Engineer: The target is a bacterial GIY-YIG domain-containing protein, possibly just one domain of it. The site spans strands and neighbouring helices, and the binder is a nanobody.

Target sequence: MHYVYILKSEKDNRLYIGYSSDLKNRIKDHNEGLVGATKHRRPLELIYYEAYNDKKLAREREIQLKKFGSSYQGLIKRLKLK

Starting nanobody: QVQLVESGGGSVQAGGSLRLSCAASGSTSSIIVMGWFRQAPGKEREGVAALFVVVDIAYYANSVKGRFTVSLDNAKNTVYLQMNSLKPEDTALYYCAAFLGGIVRVLRPKSYDYWGQGTQVTVSA

Here is the predicted structure of the unmutated complex.
Amino acid sequence: MHYVYILKSEKDNRLYIGYSSDLKNRIKDHNEGLVGATKHRRPLELIYYEAYNDKKLAREREIQLKKFGSSYQGLIKRLKLK
Amino acid sequence: QVQLVESGGGSVQAGGSLRLSCAASGSTSSIIVMGWFRQAPGKEREGVAALFVVVDIAYYANSVKGRFTVSLDNAKNTVYLQMNSLKPEDTALYYCAAFLGGIVRVLRPKSYDYWGQGTQVTVSA
């Protein structure tokens, strides 16, 4: 399985969008400071993920979410619905 | 479409242990996160633990980290809360909750779609 995921930083309240074939260990790496992009933004909470059986589809979805991830207002609207 | 039934509550002395169970029935394959919450008299309901049931990722409130463990028995559609080293401050009505989809904040009650009726935990000094 191929996962596209969204983390929320408790330090800066901003989002991080990523891809992994092993989501559990990837989240662990983020919170252990082993991922350069997020090491100074810890702790990070998983707030959303999608599962794909095709890596190419997951990578394409990651790109699309990063476009909407830079649109803070769109993501905030979806979070407030829950 | 989802029913949740908690069990395993009771009275225990400080330092003791209890295991809560939350049996899920109905459309259980749609559940993304199972959460445990608690409410003491006069206080707001607060998040205790949560489990992303498919990817096996757990989150804990700071007040219970290292003492509480959430786990799943897939065959029984049952999530457990193992509570060790209990303190009087853990005294509360404990609720199980289920989240079925969308964006979630796993320790926030407002994220969850279905709720159990609760089971009482009382920890005496």

Analyst: All structures and binding outcomes here are computed predictions, not experimental findings. Numbering is sequential along each chain, without an antibody scheme. Initially, the binder's CDR2 loop lies against target Tyr3, Leu23, Lys24, Glu45, Leu46 and Tyr49. CDR3 follows the target strand around Ile47 and reaches Arg78, Leu79 and Lys82. Each mutant is compared with the parent sequence, the best design so far.

Engineer: Does Ser111Leu in CDR3 enhance binding?

Analyst: No, it greatly reduces predicted binding. Ser111 only grazes target Lys82, yet with leucine the binder has no reliable placement. That faint original contact does not explain the loss.

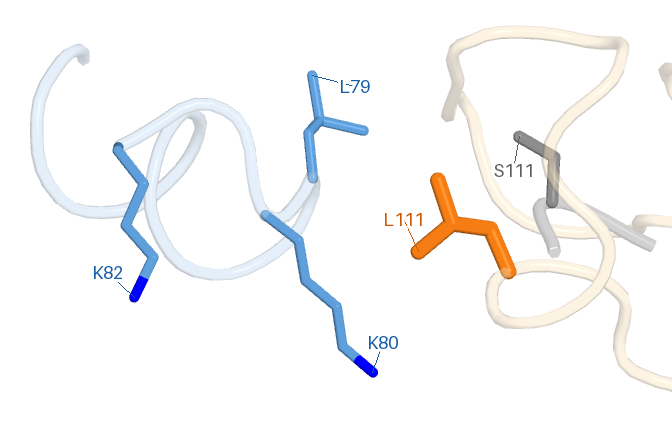
Ser111Leu near target Leu79, Lys80 and Lys82, with the old side chain gray, the new one orange and target residues blue. These views use one predicted model apiece and draw its polar contacts as dashes; the description keeps to bonds found in a majority of the models.

Engineer: Is it correct to say that Phe99Tyr with Arg105Glu, both in CDR3, outperforms the parent sequence?

Analyst: No, it is predicted to underperform badly. Phe99 rests against target Lys82, while Arg105 forms a salt bridge with target Glu45, close to Lys8. The mutant yields no dependable pose. Glutamate may repel Glu45, but the two substitutions' effects cannot be separated.

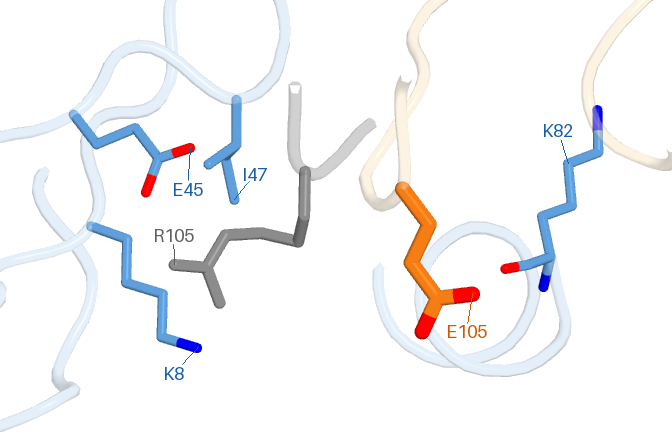
Arg105Glu with target Lys8, Glu45, Ile47 and Lys82.

Engineer: Is Phe52Trp in CDR2 an upgrade?

Analyst: Yes, a predicted upgrade. Phenylalanine packs against target Leu46 and Tyr49, and tryptophan keeps both while adding Ile47. The larger ring probably covers this hydrophobic strand more fully. Elsewhere, binder Ile57 reaches target Ile27 and binder Arg105 pairs with target Glu10, although binder Val104 loses its packing against Ile47. Trp52 is carried forward.

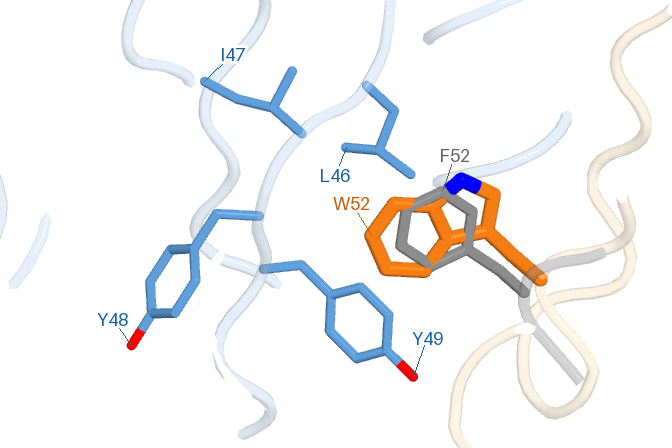
Phe52Trp with target Leu46, Ile47, Tyr48 and Tyr49.

Engineer: Does Val104Tyr in CDR3 enhance binding?

Analyst: No, modelled binding falls sharply. Val104 makes a backbone-to-backbone hydrogen bond with target Ile47. Tyrosine lies against Ile47 and Tyr48 but loses that bond, and binder Val55 and Ile57 lose contact with target Leu23 and Ile27, respectively. The bulky ring may pull the loop out of alignment with the strand.

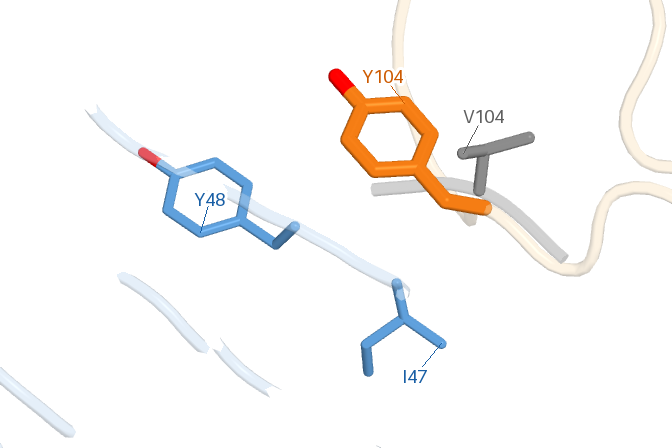
Val104Tyr with target Ile47 and Tyr48.

Engineer: Does Val54Arg in CDR2, together with Phe99Asn in CDR3, outperform the parent sequence?

Analyst: Yes, it is predicted to. Before and after, position 54 only brushes target Tyr49, and position 99 target Lys82, so their own contacts do not explain it. Binder Ile103 trades target Ile47 for Arg78, while binder Arg105 picks up Ile47. Neither substitution can take sole credit, and both are kept.

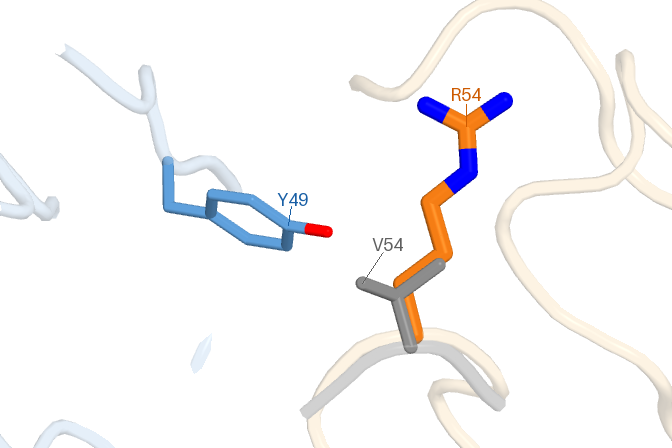
Val54Arg with target Tyr49.

Engineer: Is Val55Asp in CDR2 an upgrade?

Analyst: No, a large predicted downgrade. Val55 nestles among target Tyr3, Leu23 and Tyr49, and with aspartate no convincing complex emerges. Burying a charge among these largely nonpolar side chains is probably costly.

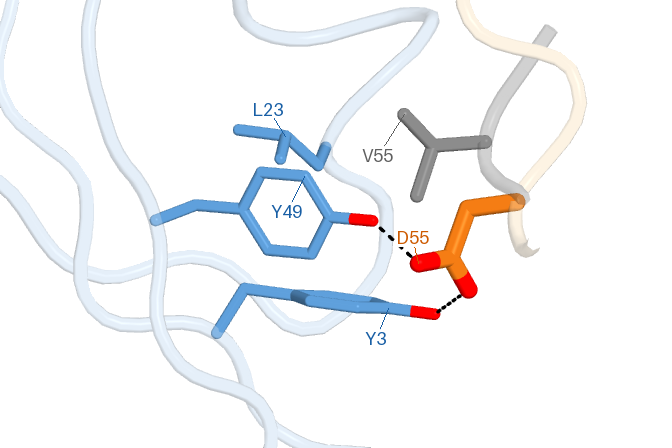
Val55Asp with target Tyr3, Leu23 and Tyr49.

Engineer: Does combining Trp52Lys and Val55Ile enhance binding?

Analyst: No, expected binding is far weaker. Trp52 covers target Leu46, Ile47 and Tyr49, and Val55 fills the adjoining patch, whereas the mutant cannot be placed with confidence. Lysine may sacrifice the ring's packing, or isoleucine may crowd its neighbours, but neither effect is isolated.

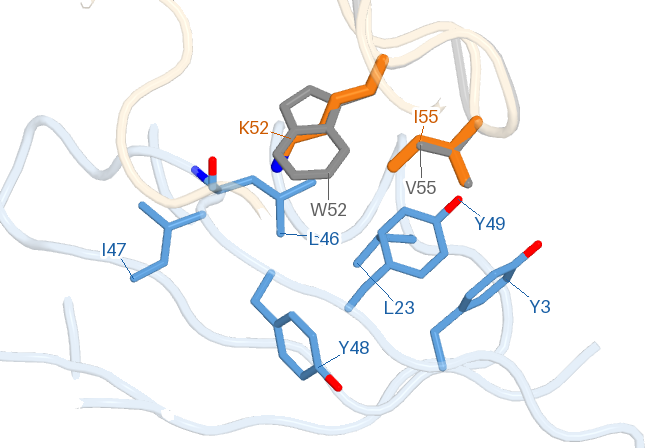
Trp52Lys and Val55Ile laid onto the parent's pose, with target Tyr3, Leu23 and Leu46 through Tyr49.

Engineer: Is it correct to say that Gly101Asp in CDR3 outperforms the parent sequence?

Analyst: Correct, it does in the predictions. Gly101 has no persistent target contact in this parent, while aspartate forms salt bridges with target Arg78 and Lys82. Its negative charge appears to suit this basic patch. Binder Ile103 also gains a backbone hydrogen bond to Lys82, binder Ser111 settles against that lysine, and binder Val106 packs against target Glu45. Asp101 joins the parent sequence.

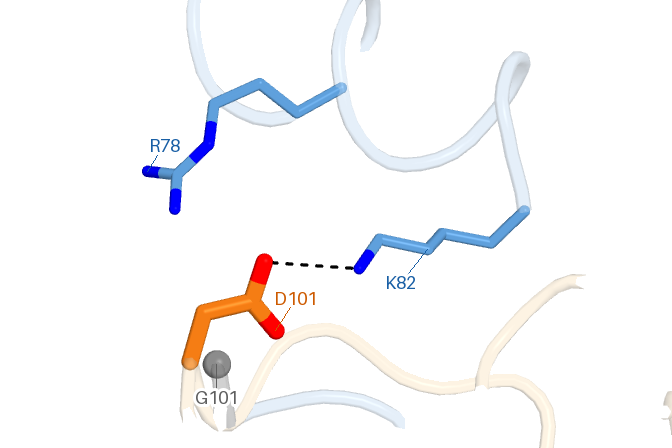
Gly101Asp with target Arg78 and Lys82.

Engineer: Is Tyr59Glu in CDR2 with Ile103Val in CDR3 an upgrade?

Analyst: No, a steep computed downgrade. Tyr59 lies against target Glu45 and Leu46 and hydrogen-bonds to the Leu46 backbone. Glutamate holds no lasting contact, perhaps because it lacks the ring and faces another acid. Val103 keeps isoleucine's packing partners but loses the backbone bond to target Lys82. This mutant alone cannot apportion the damage.

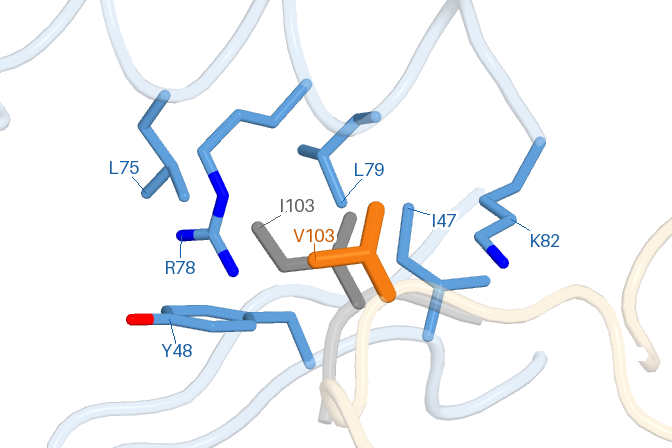
Ile103Val with target Tyr48, Arg78, Leu79 and Lys82.

Engineer: Does the CDR3 pair Gly102Arg and Ile103Phe enhance binding?

Analyst: No, it strongly reduces predicted binding. Gly102 skims target Ile47 through Tyr49, whereas arginine presses against Tyr48. Phe103 retains isoleucine's packing and adds target Leu75, but loses the backbone bond to Lys82. Binder Arg105, Val106 and Ser111 also lose contacts, despite some gains around the loop. The combined bulk may displace CDR3.

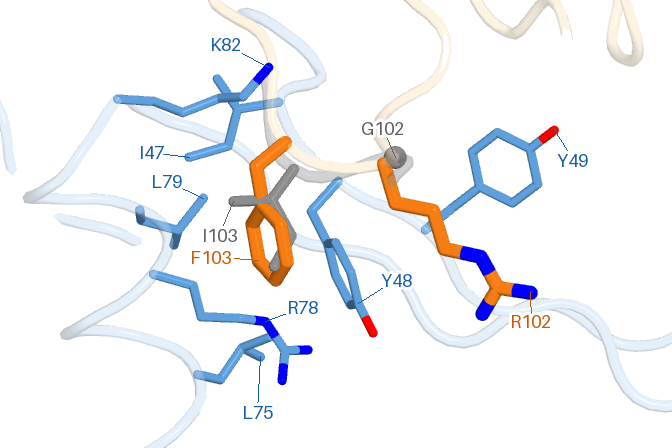
Gly102Arg and Ile103Phe with target Tyr48, Leu75, Arg78, Leu79 and Lys82.

Engineer: Does Ile103Val alone outperform the parent sequence?

Analyst: No, predicted performance is on par, so Ile103 stays. Both side chains sit against target Tyr48, Arg78, Leu79 and Lys82, and the backbone bond to Lys82 survives. A slightly smaller branched residue seems sufficient, which points to Tyr59Glu as the main liability in the earlier pair.

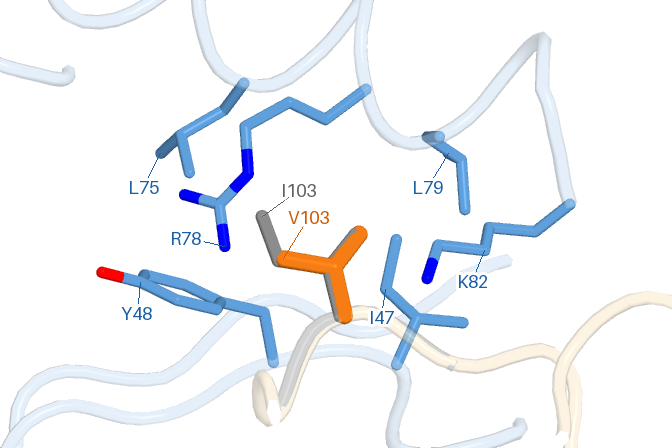
Ile103Val with target Ile47, Tyr48, Leu75, Arg78, Leu79 and Lys82.

Engineer: Is Arg54Met in CDR2 with Arg108Glu in CDR3 an upgrade?

Analyst: No, a modelled downgrade. Position 54 hardly meets target Tyr49 either way, and Glu108 loses arginine's glancing contact with target Lys82. The backbone bond to Lys82 shifts from binder Ile103 to Ser111, and binder Arg105 moves from target Leu79 to Ile47. These contacts give no clear cause and single out neither substitution.

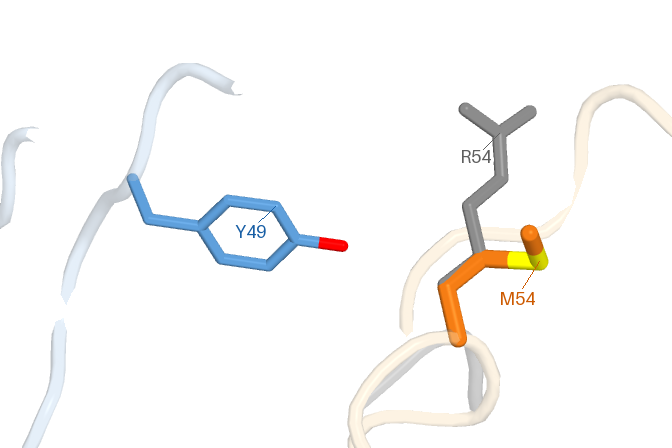
Arg54Met with target Tyr49.

Engineer: Does Asp101His enhance binding?

Analyst: No, it reduces predicted binding. The salt bridges to target Arg78 and Lys82 disappear, leaving histidine in faint contact with Lys82. Binder Val106 and Ser111 also lose the packing that arrived with aspartate. Since glycine and histidine both fare worse, negative charge probably matters here.

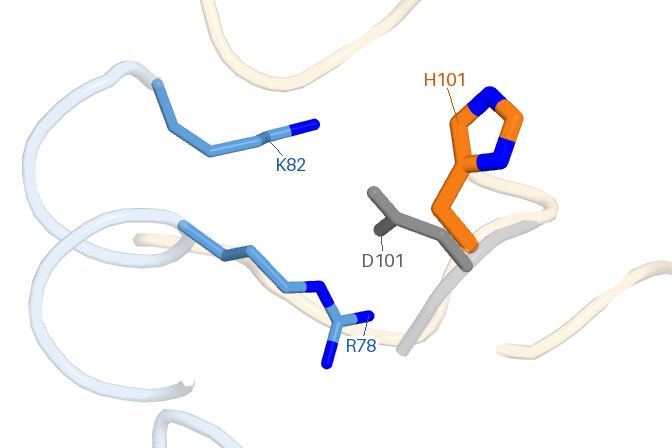
Asp101His with target Arg78 and Lys82.

Engineer: Is it correct to say that Gly102Ala outperforms the parent sequence?

Analyst: Incorrect, it is expected to underperform. Alanine packs against target Tyr48, which glycine only skims, but binder Ile103 loses its backbone bond to target Lys82, and binder Val106 and Ser111 lose packing. The mutant containing Arg102 shares those losses, suggesting that the loop needs glycine's small size or backbone freedom.

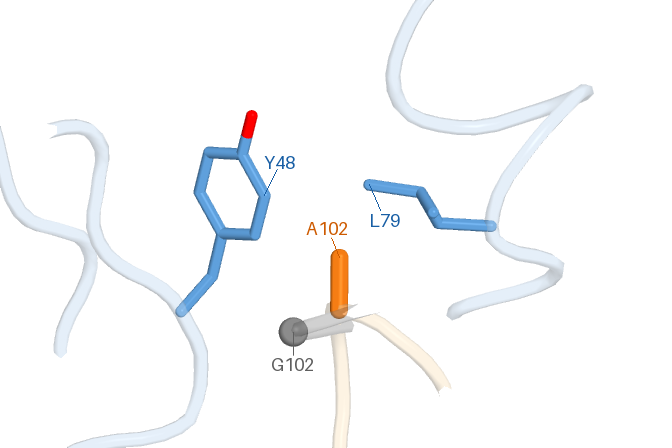
Gly102Ala with target Tyr48 and Leu79.

Engineer: Is Arg105Ser an upgrade?

Analyst: No, a predicted downgrade. Arginine stretches along target Lys8, Glu45 and Leu79 and forms a salt bridge with Glu45, which serine scarcely reaches. Arginine's length and charge pairing apparently outweigh its proximity to the positive Lys8.

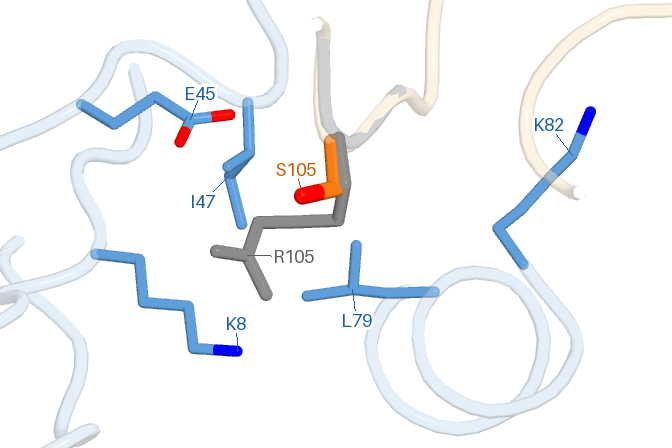
Arg105Ser with target Lys8, Glu45, Ile47, Leu79 and Lys82.

Engineer: Does Asp56Thr in CDR2 enhance binding?

Analyst: No, computed binding is essentially unaltered, so Asp56 stays. Threonine gives up the salt bridge and packing with target Lys24 but keeps the backbone hydrogen bond to it. That salt bridge seems to contribute little, perhaps because water competes for both charges.

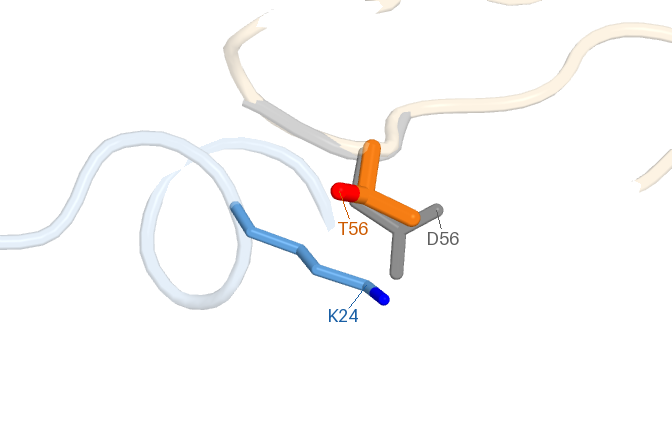
Asp56Thr with target Lys24.

Engineer: Does Arg105Asp outperform the parent sequence?

Analyst: No, it is predicted to fall far short. Aspartate gains a salt bridge with target Lys8, but replaces arginine's pairing with target Glu45 by a like-charge encounter. Binder Ile103 also loses its hold on target Lys82. Repelling Glu45 appears costlier than merely losing the bridge, as serine does, which also fits the mutant containing Glu105.

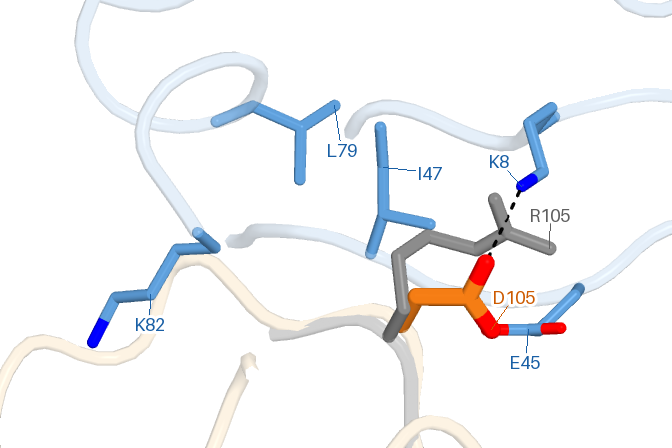
Arg105Asp with target Lys8, Glu45, Ile47, Leu79 and Lys82.

Engineer: Which design comes out best overall?

Analyst: The one carrying Phe52Trp, Val54Arg, Phe99Asn and Gly101Asp. It is predicted to bind far better than the starting nanobody, with a confidently modelled interface.

Final sequence: QVQLVESGGGSVQAGGSLRLSCAASGSTSSIIVMGWFRQAPGKEREGVAALWVRVDIAYYANSVKGRFTVSLDNAKNTVYLQMNSLKPEDTALYYCAANLDGIVRVLRPKSYDYWGQGTQVTVSA

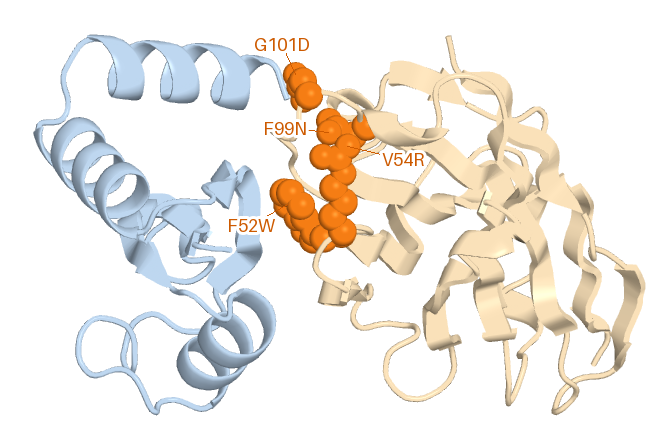
The final complex, with the target pale blue, the binder pale orange and side chains that differ from the start as orange spheres.

Engineer: What does this target want from a binder?

Analyst: In CDR2, the predictions favor hydrophobic coverage: tryptophan at 52 over target Leu46, Ile47 and Tyr49, valine at 55 beside target Tyr3 and Leu23, and tyrosine at 59 reaching the Leu46 backbone. Binder Ile57 adds helix packing, though it is never varied.

In CDR3, they favor aspartate at 101 for target Arg78 and Lys82, glycine at 102, and isoleucine or valine at 103. Binder Val104 and Val106 supply backbone bonds to the target strand, and arginine at 105 pairs with target Glu45. Binder Arg54 and Asn99 are supported only as a pair, while position 56 tolerates losing its charge.

The predictions argue against acids at binder positions 55 and 105, and probably 59, and against added bulk at 102 or 104, where new packing comes at the expense of backbone hydrogen bonds.